Side-chain recognition between an antibody Fv and FeaR

The target is the transcriptional activator FeaR of Klebsiella pneumoniae: MRPVLHQRDPAPSRREKQFQKIIALIDASIQSEHLRPEWLASETGMSVRSLYRLFADQGLVVAQYIKNRRLDLCAQALQNVHDDEKLAGIGYRWGFSDHSHFSTAFKQRFGVTPGEYRKRCR

The starting antibody Fv is: VH: QVQLVQSGAEVKKPGASVKVSCKASGYTFTDDLFEWVRQAPRQGLEWMGEIYTYDAYTRLNQKFKDRVTMTRDTSTSTVYMELSSLRSEDTAVYYCARYIVRPNEFYWGQGTLVTVSS VL: DIVMTQTPLSLSVTPGQPASISCRSSQSLETSDGNSALYWYLHKPGQPPQLLIYEASNRASGVPDRFSGSGSGTDFTLKISRVEAEDVGVYYCMQDSRSPATFGGGTKVEIK

Predicted complex (target, then binder):
């Protein structure tokens, strides 16, 4: 589930606004294999520790958030019955630089390999 | 949260290498941030670098860049720091630290004394 | 590298009295979220460092309220309102606004 601001709160704080800006930057950059916590911290004028702290206030680890976001997009791509892209290509398209790591991470998150996942959706 | 356990103390000669291990207990190792910090006798703390265990990406203090290597083994939940071309100035206690979301801070290993002497 | 300068180098305190430690950085530590990337650690011999204060002014979990941090930009202060025997050790400030992370030289706090 994506972090969101509570609807009942007053106008978002500077810290809350920065968090939402970073989430948007992650989404805009999600296909780049160079999207990493260090790069993200640099692009947003934060230290790496401050970036981790900001995500921890939401119960998240920033590196894990990026990885899980990429895996969710891979799963959406695998659900598309008109998309016959090779499994390695799907991982690459969504920012994974290593096919074996993609398959392992996907199985850890979804309980099945990418190939098994696609088969179940078709 | 459970402990970080580091490898035992080592005595090395100048020019040798040392590899310090840091074994983590936890249910998910692959998405962690680990850091290495050292302290020489009667000196302050010194940051050596960090490793992101999900892909082994590292950020190293340039002071050590040519001599330090950081790696991880996800099957054993262990991170490693190897320091080569040891000098007497590298005598220090070496600490690993793991980022823990709750309570949102680094949790530290017990430290590993490395003594470099001729 | 950002140079972190701590003063004093040592401090001898009567139990129950306040202590104050200064940390100055060679460059501003402000981050885009309005916080400072400045941290305070206590290091006791034979133990790993213990985080006391993060982002200049926030106490870490389990840290007593007699510890407080303040400051911004390049000038920061750690205060102990009433020093206790368990507070003995070397206090370090640390910055992580720019790589490499760097520590101050330390302030040794002792009980008279």
């Amino acid at each position: 589930m994506r972090p969101v601001l509570h609807q009942r709160d007053p106008a978002p704080s500077r810290r809350e606004k920065q968090f939402q800006k970073i989430i948007a930057l992650i989404d805009a950059s999600i296909q780049s294999e160079h999207l990493r916590p260090e790069w993200l911290a640099s692009e947003t004028g934060m230290s790496v520790r401050s970036l981790y702290r900001l995500f921890a206030d939401q119960g998240l680890v920033v590196a894990q958030y990026i990885k899980n976001r990429r895996l969710d997009l891979c799963a959406q791509a695998l659900q598309n019955v008109h998309d016959d892209e090779k499994l390695a290509g799907i991982g690459y398209r969504w920012g994974f630089s290593d096919h074996s790591h993609f398959s392992t991470a996907f199985k850890q998150r979804f309980g099945v390999t990418p190939g098994e996942y696609r088969k179940r959706c078709r | 949260q459970v402990q970080l356990v580091q490898s035992g103390a080592e005595v090395k000669k100048p020019g040798a290498s040392v590899k310090v291990s840091c074994k983590a207990s936890g249910y998910t190792f692959t998405d962690d941030l680990f850091e290495w910090v050292r302290q020489a006798p009667r000196q302050g703390l010194e940051w050596m670098g960090e490793i992101y265990t999900y892909d082994a990406y590292t950020r190293l203090n340039q002071k050590f860049k040519d001599r330090v290597t950081m790696t991880r083994d996800t099957s054993t939940s262990t991170v490693y720091m190897e320091l080569s071309s040891l000098r007497s100035e590298d005598t220090a206690v070496y600490y690993c630290a793991r980022y823990i979301v709750r309570p949102n801070e680094f949790y530290w290993g017990q430290g590993t004394l490395v003594t470099v002497s001729s | 590298d950002i140079v972190m300068t701590q003063t004093p180098l040592s401090l001898s305190v009567t139990p129950g009295q306040p202590a104050s430690i200064s940390c100055r950085s060679s460059q501003s530590l402000e981050t885009s979220d309005g916080n400072s990337a400045l941290y305070w650690y206590l290091h006791k011999p034979g133990q790993p460092p213990q985080l006391l204060i993060y982002e200049a002014s926030n106490r870490a979990s389990g840290v007593p309220d007699r510890f407080s941090g303040s400051g911004s930009g390049t000038d920061f202060t750690l205060k102990i309102s009433r020093v206790e025997a368990e507070d003995v050790g070397v206090y370090y400030c640390m910055q992580d606004s720019r790589s490499p992370a760097t520590f101050g030289g330390g302030t040794k706090v002792e009980i008279k």

The site is largely helical and rich in arginine. At its centre, target Arg49 pairs with heavy-chain Glu35 and light-chain Asp96. Light-chain CDR-L1 lies against target Arg14, Arg15, Gln18 and the Gly45–Met46 loop, while heavy-chain CDR-H2 reaches target Arg36, Glu38, Tyr52 and Ala63. Numbering is sequential along each chain and follows no antibody scheme. All structures and binding outcomes here are computational estimates, and none has been measured.

1. Relative to the starting design, heavy-chain E35W with light-chain S32Y makes the Fv a poorer predicted binder. Glu35 forms a salt bridge with target Arg49, and Ser32 hydrogen-bonds to target Gln18 and the backbone of Thr44 and Gly45. The variant cannot be placed reliably on the target, so its contacts are unknown. Lost charge pairing and crowding by the rings are both plausible causes.

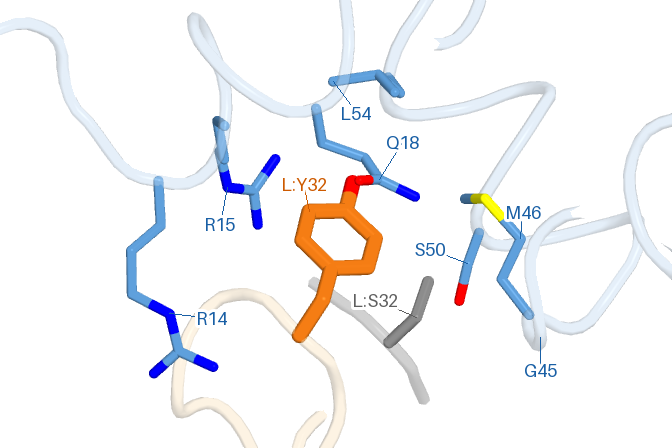
Light-chain S32Y is shown near target Gln18, Gly45 and Met46, with the old side chain gray, the new one orange and target residues blue. In every panel, a dashed line is a polar contact in that particular model; the text counts only contacts that most of the models share.

2. Incorporating heavy-chain R59K and light-chain A101Y is predicted to boost affinity. Arg59 rests against target Glu38, and lysine keeps that contact while adding a salt bridge. Tyr101 just grazes target Val48, where alanine has no lasting partner. Light-chain Glu55 also gains a hydrogen bond to target Ser50. Either swap could be responsible, and both carry forward.

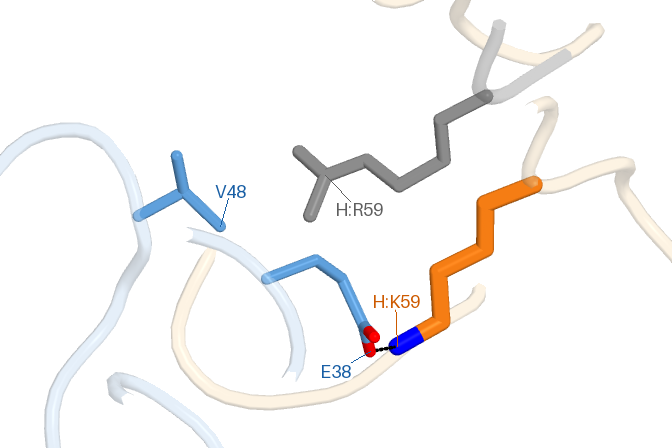
Heavy-chain R59K is shown with target Glu38 and Val48.

3. With heavy-chain V101I/P103A and light-chain T31M introduced, computed affinity rises. Ile101 keeps valine's contact with target Tyr52 but not with Ala56, and neither residue at position 103 engages the target steadily. Met31, like threonine, lies against target Met46. Heavy-chain Leu33 gains packing against target Arg49 and Tyr52. Larger nonpolar side chains may improve the fit, though the contacts single out no cause. All three swaps are kept.

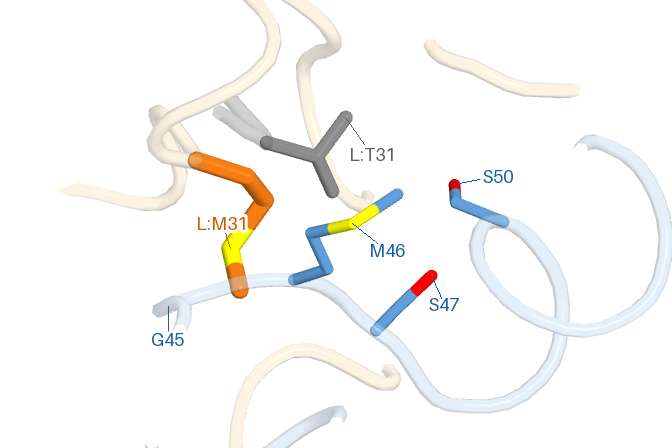
Light-chain T31M is shown with target Gly45, Met46, Ser47 and Ser50.

4. Relative to the best design so far, heavy-chain K59R with light-chain D33L gives a better predicted binder. Lys59 by now only brushes target Val48, whereas the restored arginine lies against both Glu38 and Val48. Asp33 touches only target Met46, while leucine also reaches Arg14, Arg15 and Gln18. Long polar side chains have hydrocarbon stems that can accommodate a leucine. Broader packing at either position may explain the gain, and both swaps carry forward.

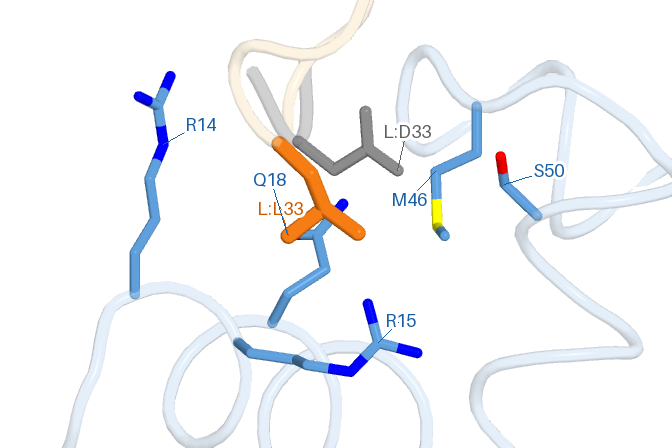
Light-chain D33L is shown with target Arg14, Arg15, Gln18 and Met46.

5. Incorporating heavy-chain Y52I/R59W/N104Q is expected to reduce affinity sharply. Ile52 still meets target Tyr52 but trades Ala63 for Pro37. Trp59 and Gln104 keep their predecessors' partners, and heavy-chain Tyr54 loses its hydrogen bond to target Lys67. These modest shifts do not explain so large a drop. The swaps are discarded.

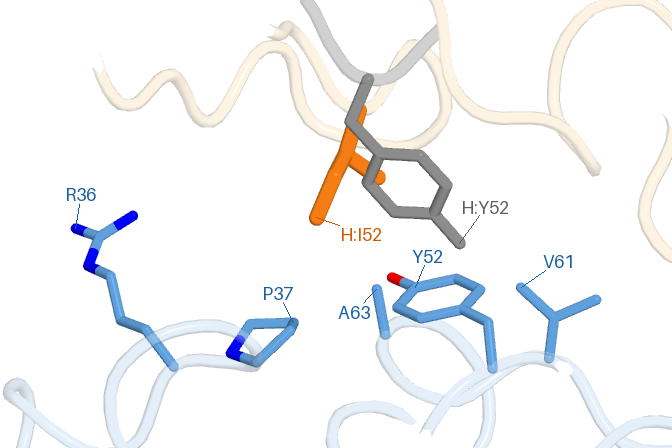
Heavy-chain Y52I is shown with target Pro37, Tyr52 and Ala63.

6. With heavy-chain I101L and light-chain L33G introduced, modelled affinity falls. Leu101 touches target Tyr52 and Arg53, but the backbone hydrogen bonds from heavy-chain positions 101 and 102 to Arg53 disappear. Glycine, having no side chain, only skims target Arg14 and Gln18 in the patch that Leu33 covers. Either loss could matter, and neither swap is kept.

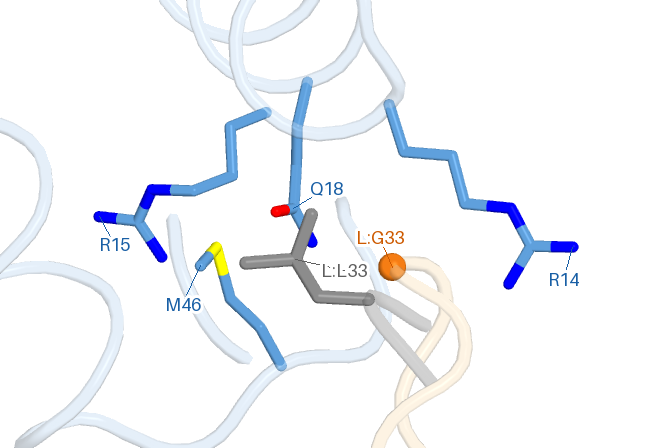
Light-chain L33G is shown with target Arg14, Arg15, Gln18 and Met46.

7. Relative to the best design so far, heavy-chain Y54K/Y99D makes a roughly equivalent predicted binder. Lys54 retains target Val61 but gives up tyrosine's contacts with Ala63, Gln64 and Lys67. Asp99 keeps the packing against target Arg49 and adds a salt bridge, while heavy-chain Glu35 loses its own. That arginine appears to exchange one acidic partner for another. The swaps are not adopted.

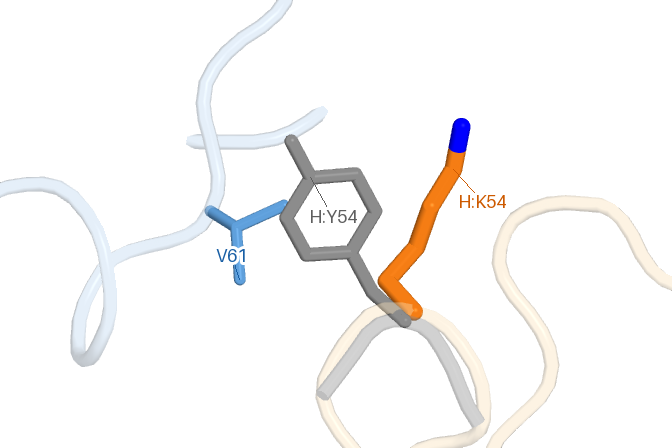
Heavy-chain Y54K is shown near target Val61, with the old binder laid onto the new pose.

8. Incorporating heavy-chain E35D and light-chain E55I is predicted to leave affinity about unchanged. The shorter Asp35 still reaches target Arg49, suggesting that either acid can serve. Ile55 cannot form glutamate's hydrogen bond to target Ser50 and scarcely meets it, so that bond seems dispensable in this setting. The best design so far stands.

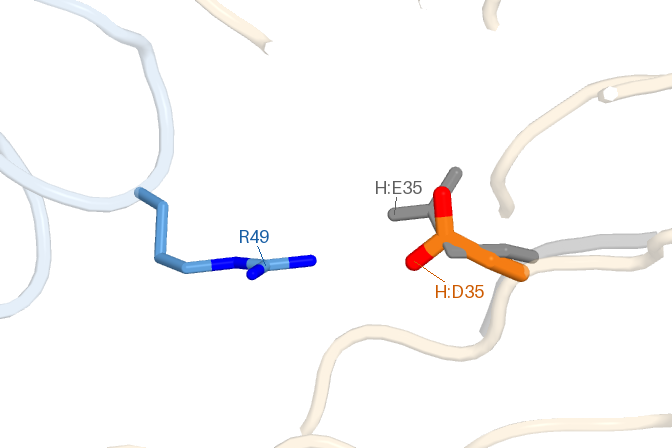
Heavy-chain E35D is shown with target Arg49.

9. With light-chain E30L/L33D introduced, computed affinity holds roughly steady. Position 30 has no stable target contact before or after. Asp33 keeps target Met46 but loses leucine's packing against Arg14, Arg15 and Gln18. Unless Leu30 compensates indirectly, that packing adds little, which cautions against crediting Leu33 alone for design 4. Neither swap is retained.

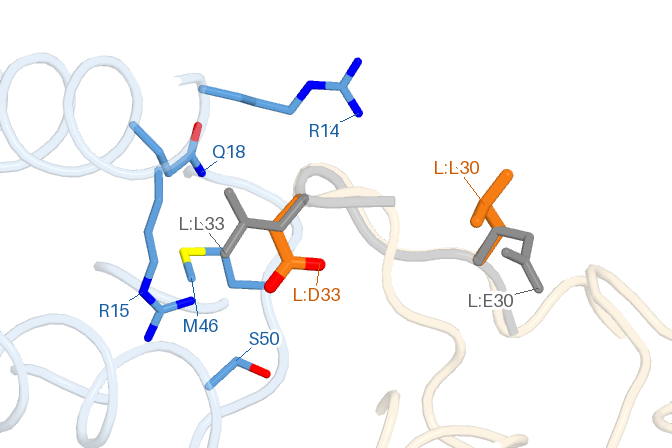
Light-chain E30L/L33D is shown with target Arg14, Arg15, Gln18 and Met46.

10. Relative to the best design so far, heavy-chain R59N with light-chain G34P yields a poorer predicted binder. Asn59, probably too short, loses arginine's contacts with target Glu38 and Val48. Pro34 lightly touches target Ser47 and Ser50, whereas glycine grazes Arg14. Light-chain Ser32 also loses its hydrogen bond to target Gln18, perhaps because proline reshapes the loop. Both swaps are dropped.

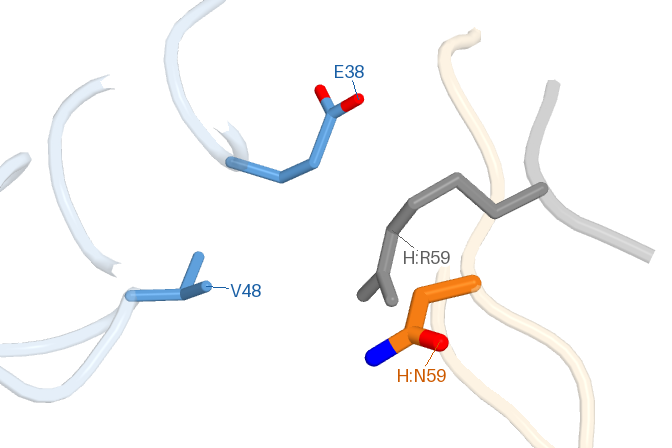
Heavy-chain R59N is shown with target Glu38 and Val48.

11. Incorporating heavy-chain Y57Q and light-chain L33E is expected to reduce affinity. Tyr57 lies against target Arg36 and Glu38, while glutamine finds no steady partner. Glu33 keeps target Met46 and forms a salt bridge with Arg15, but sheds leucine's other packing. Heavy-chain Asp55 also loses its salt bridge to target Arg36. The new ion pair apparently cannot offset these losses, and the design is set aside.

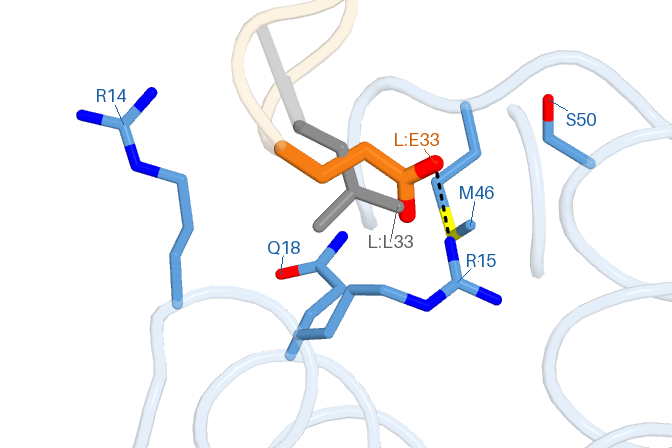
Light-chain L33E is shown with target Arg14, Arg15, Gln18 and Met46.

12. With heavy-chain Y57H/R59Y introduced, modelled affinity falls. His57 keeps tyrosine's partners, adds target Pro37 and hydrogen-bonds to Glu38. Tyr59 covers target Glu38 and Val48 as arginine does, but without a complementary charge. That missing charge may contribute, as may polar links lost elsewhere to target Arg36, Arg53 and Lys67. The swaps are not kept.

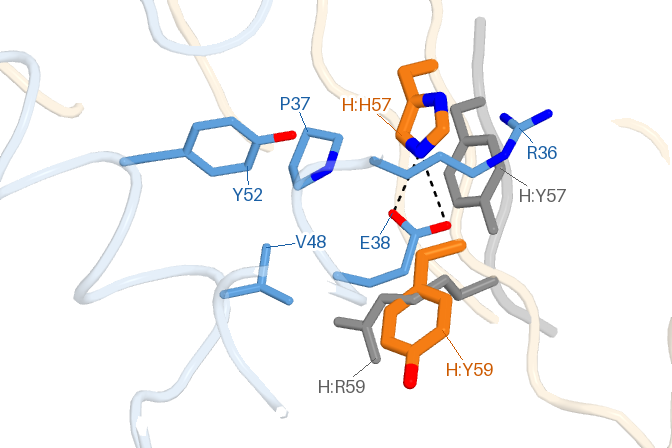
Heavy-chain Y57H/R59Y is shown with target Arg36, Pro37, Glu38 and Val48.

13. Relative to the best design so far, heavy-chain Y54E/I101Y with light-chain S32H makes a far poorer predicted binder. Glu54 forms a salt bridge with target Lys67 but abandons Val61, Ala63 and Gln64. Tyr101 keeps target Tyr52 and loses the backbone hydrogen bond to Arg53. His32 stays against target Gly45 without serine's bonds to Gln18 and Thr44, perhaps because its ring fits poorly there. The cost cannot be assigned to one swap, and none is kept.

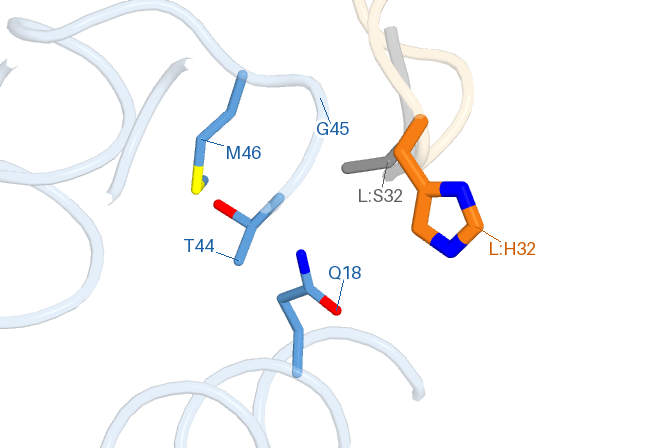
Light-chain S32H is shown with target Gln18, Thr44, Gly45 and Met46.

14. Incorporating heavy-chain L33E/F106W and light-chain S32N is predicted to reduce affinity greatly. Heavy-chain Leu33 lies against target Arg49 and Tyr52, and glutamate replaces this packing with a salt bridge to Arg49. Trp106 only grazes that arginine, which phenylalanine packs against. Asn32 retains bonds to the target backbone but loses Gln18. Since Arg49 already has acidic partners, its nonpolar cover may be worth more than another charge, though the serine swap could share the blame. The design is discarded.

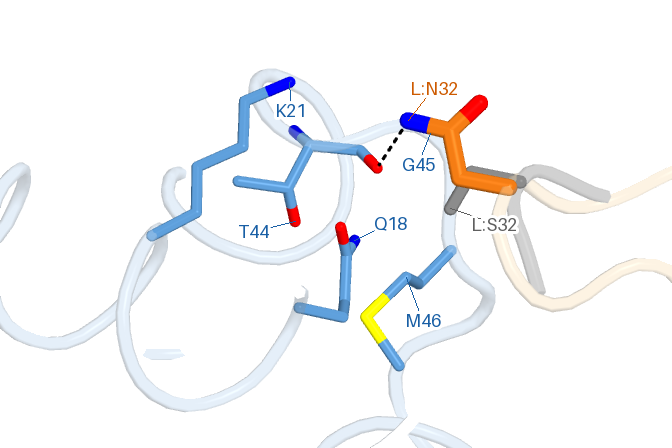
Light-chain S32N is shown with target Gln18, Thr44, Gly45 and Met46.

Design 4 is the best overall, with a confidently modelled interface and far better predicted binding than the start. It carries heavy-chain V101I/P103A and light-chain T31M/D33L/A101Y, with arginine back at heavy-chain position 59.

Its sequence is: VH: QVQLVQSGAEVKKPGASVKVSCKASGYTFTDDLFEWVRQAPRQGLEWMGEIYTYDAYTRLNQKFKDRVTMTRDTSTSTVYMELSSLRSEDTAVYYCARYIIRANEFYWGQGTLVTVSS VL: DIVMTQTPLSLSVTPGQPASISCRSSQSLEMSLGNSALYWYLHKPGQPPQLLIYEASNRASGVPDRFSGSGSGTDFTLKISRVEAEDVGVYYCMQDSRSPYTFGGGTKVEIK

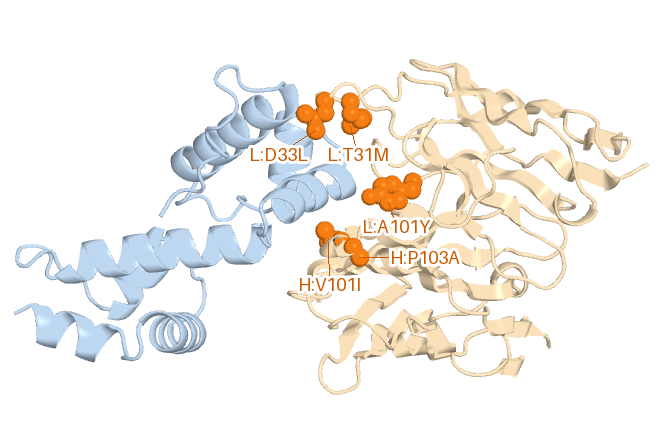
The whole final complex is shown with the target pale blue, the binder pale orange and side chains that differ from the start as orange spheres.

For this target, the predictions favor surrounding Arg49 with both charge and packing: acids at heavy-chain 35 (glutamate or aspartate) and light-chain 96, and nonpolar cover from heavy-chain Leu33 and Phe106. Heavy-chain Tyr52 and Ile101 suit target Tyr52, with the CDR-H3 backbone bonding to target Arg53. Around target Arg36, Glu38 and Val48, the favored heavy-chain set is acidic Asp55, aromatic Tyr57 and a long, positively charged residue at 59. In the light chain, the small hydroxyl side chain of Ser32 suits target Gln18 and the Thr44–Gly45 backbone, while position 33 accepts leucine or aspartate.

Because the swaps come in groups, the warnings are inferences. The predictions disfavor designs that enlarge light-chain Ser32, replace heavy-chain Tyr57, put a neutral residue at heavy-chain 59, or give up broad packing for a glutamate salt bridge, even on so arginine-rich a surface.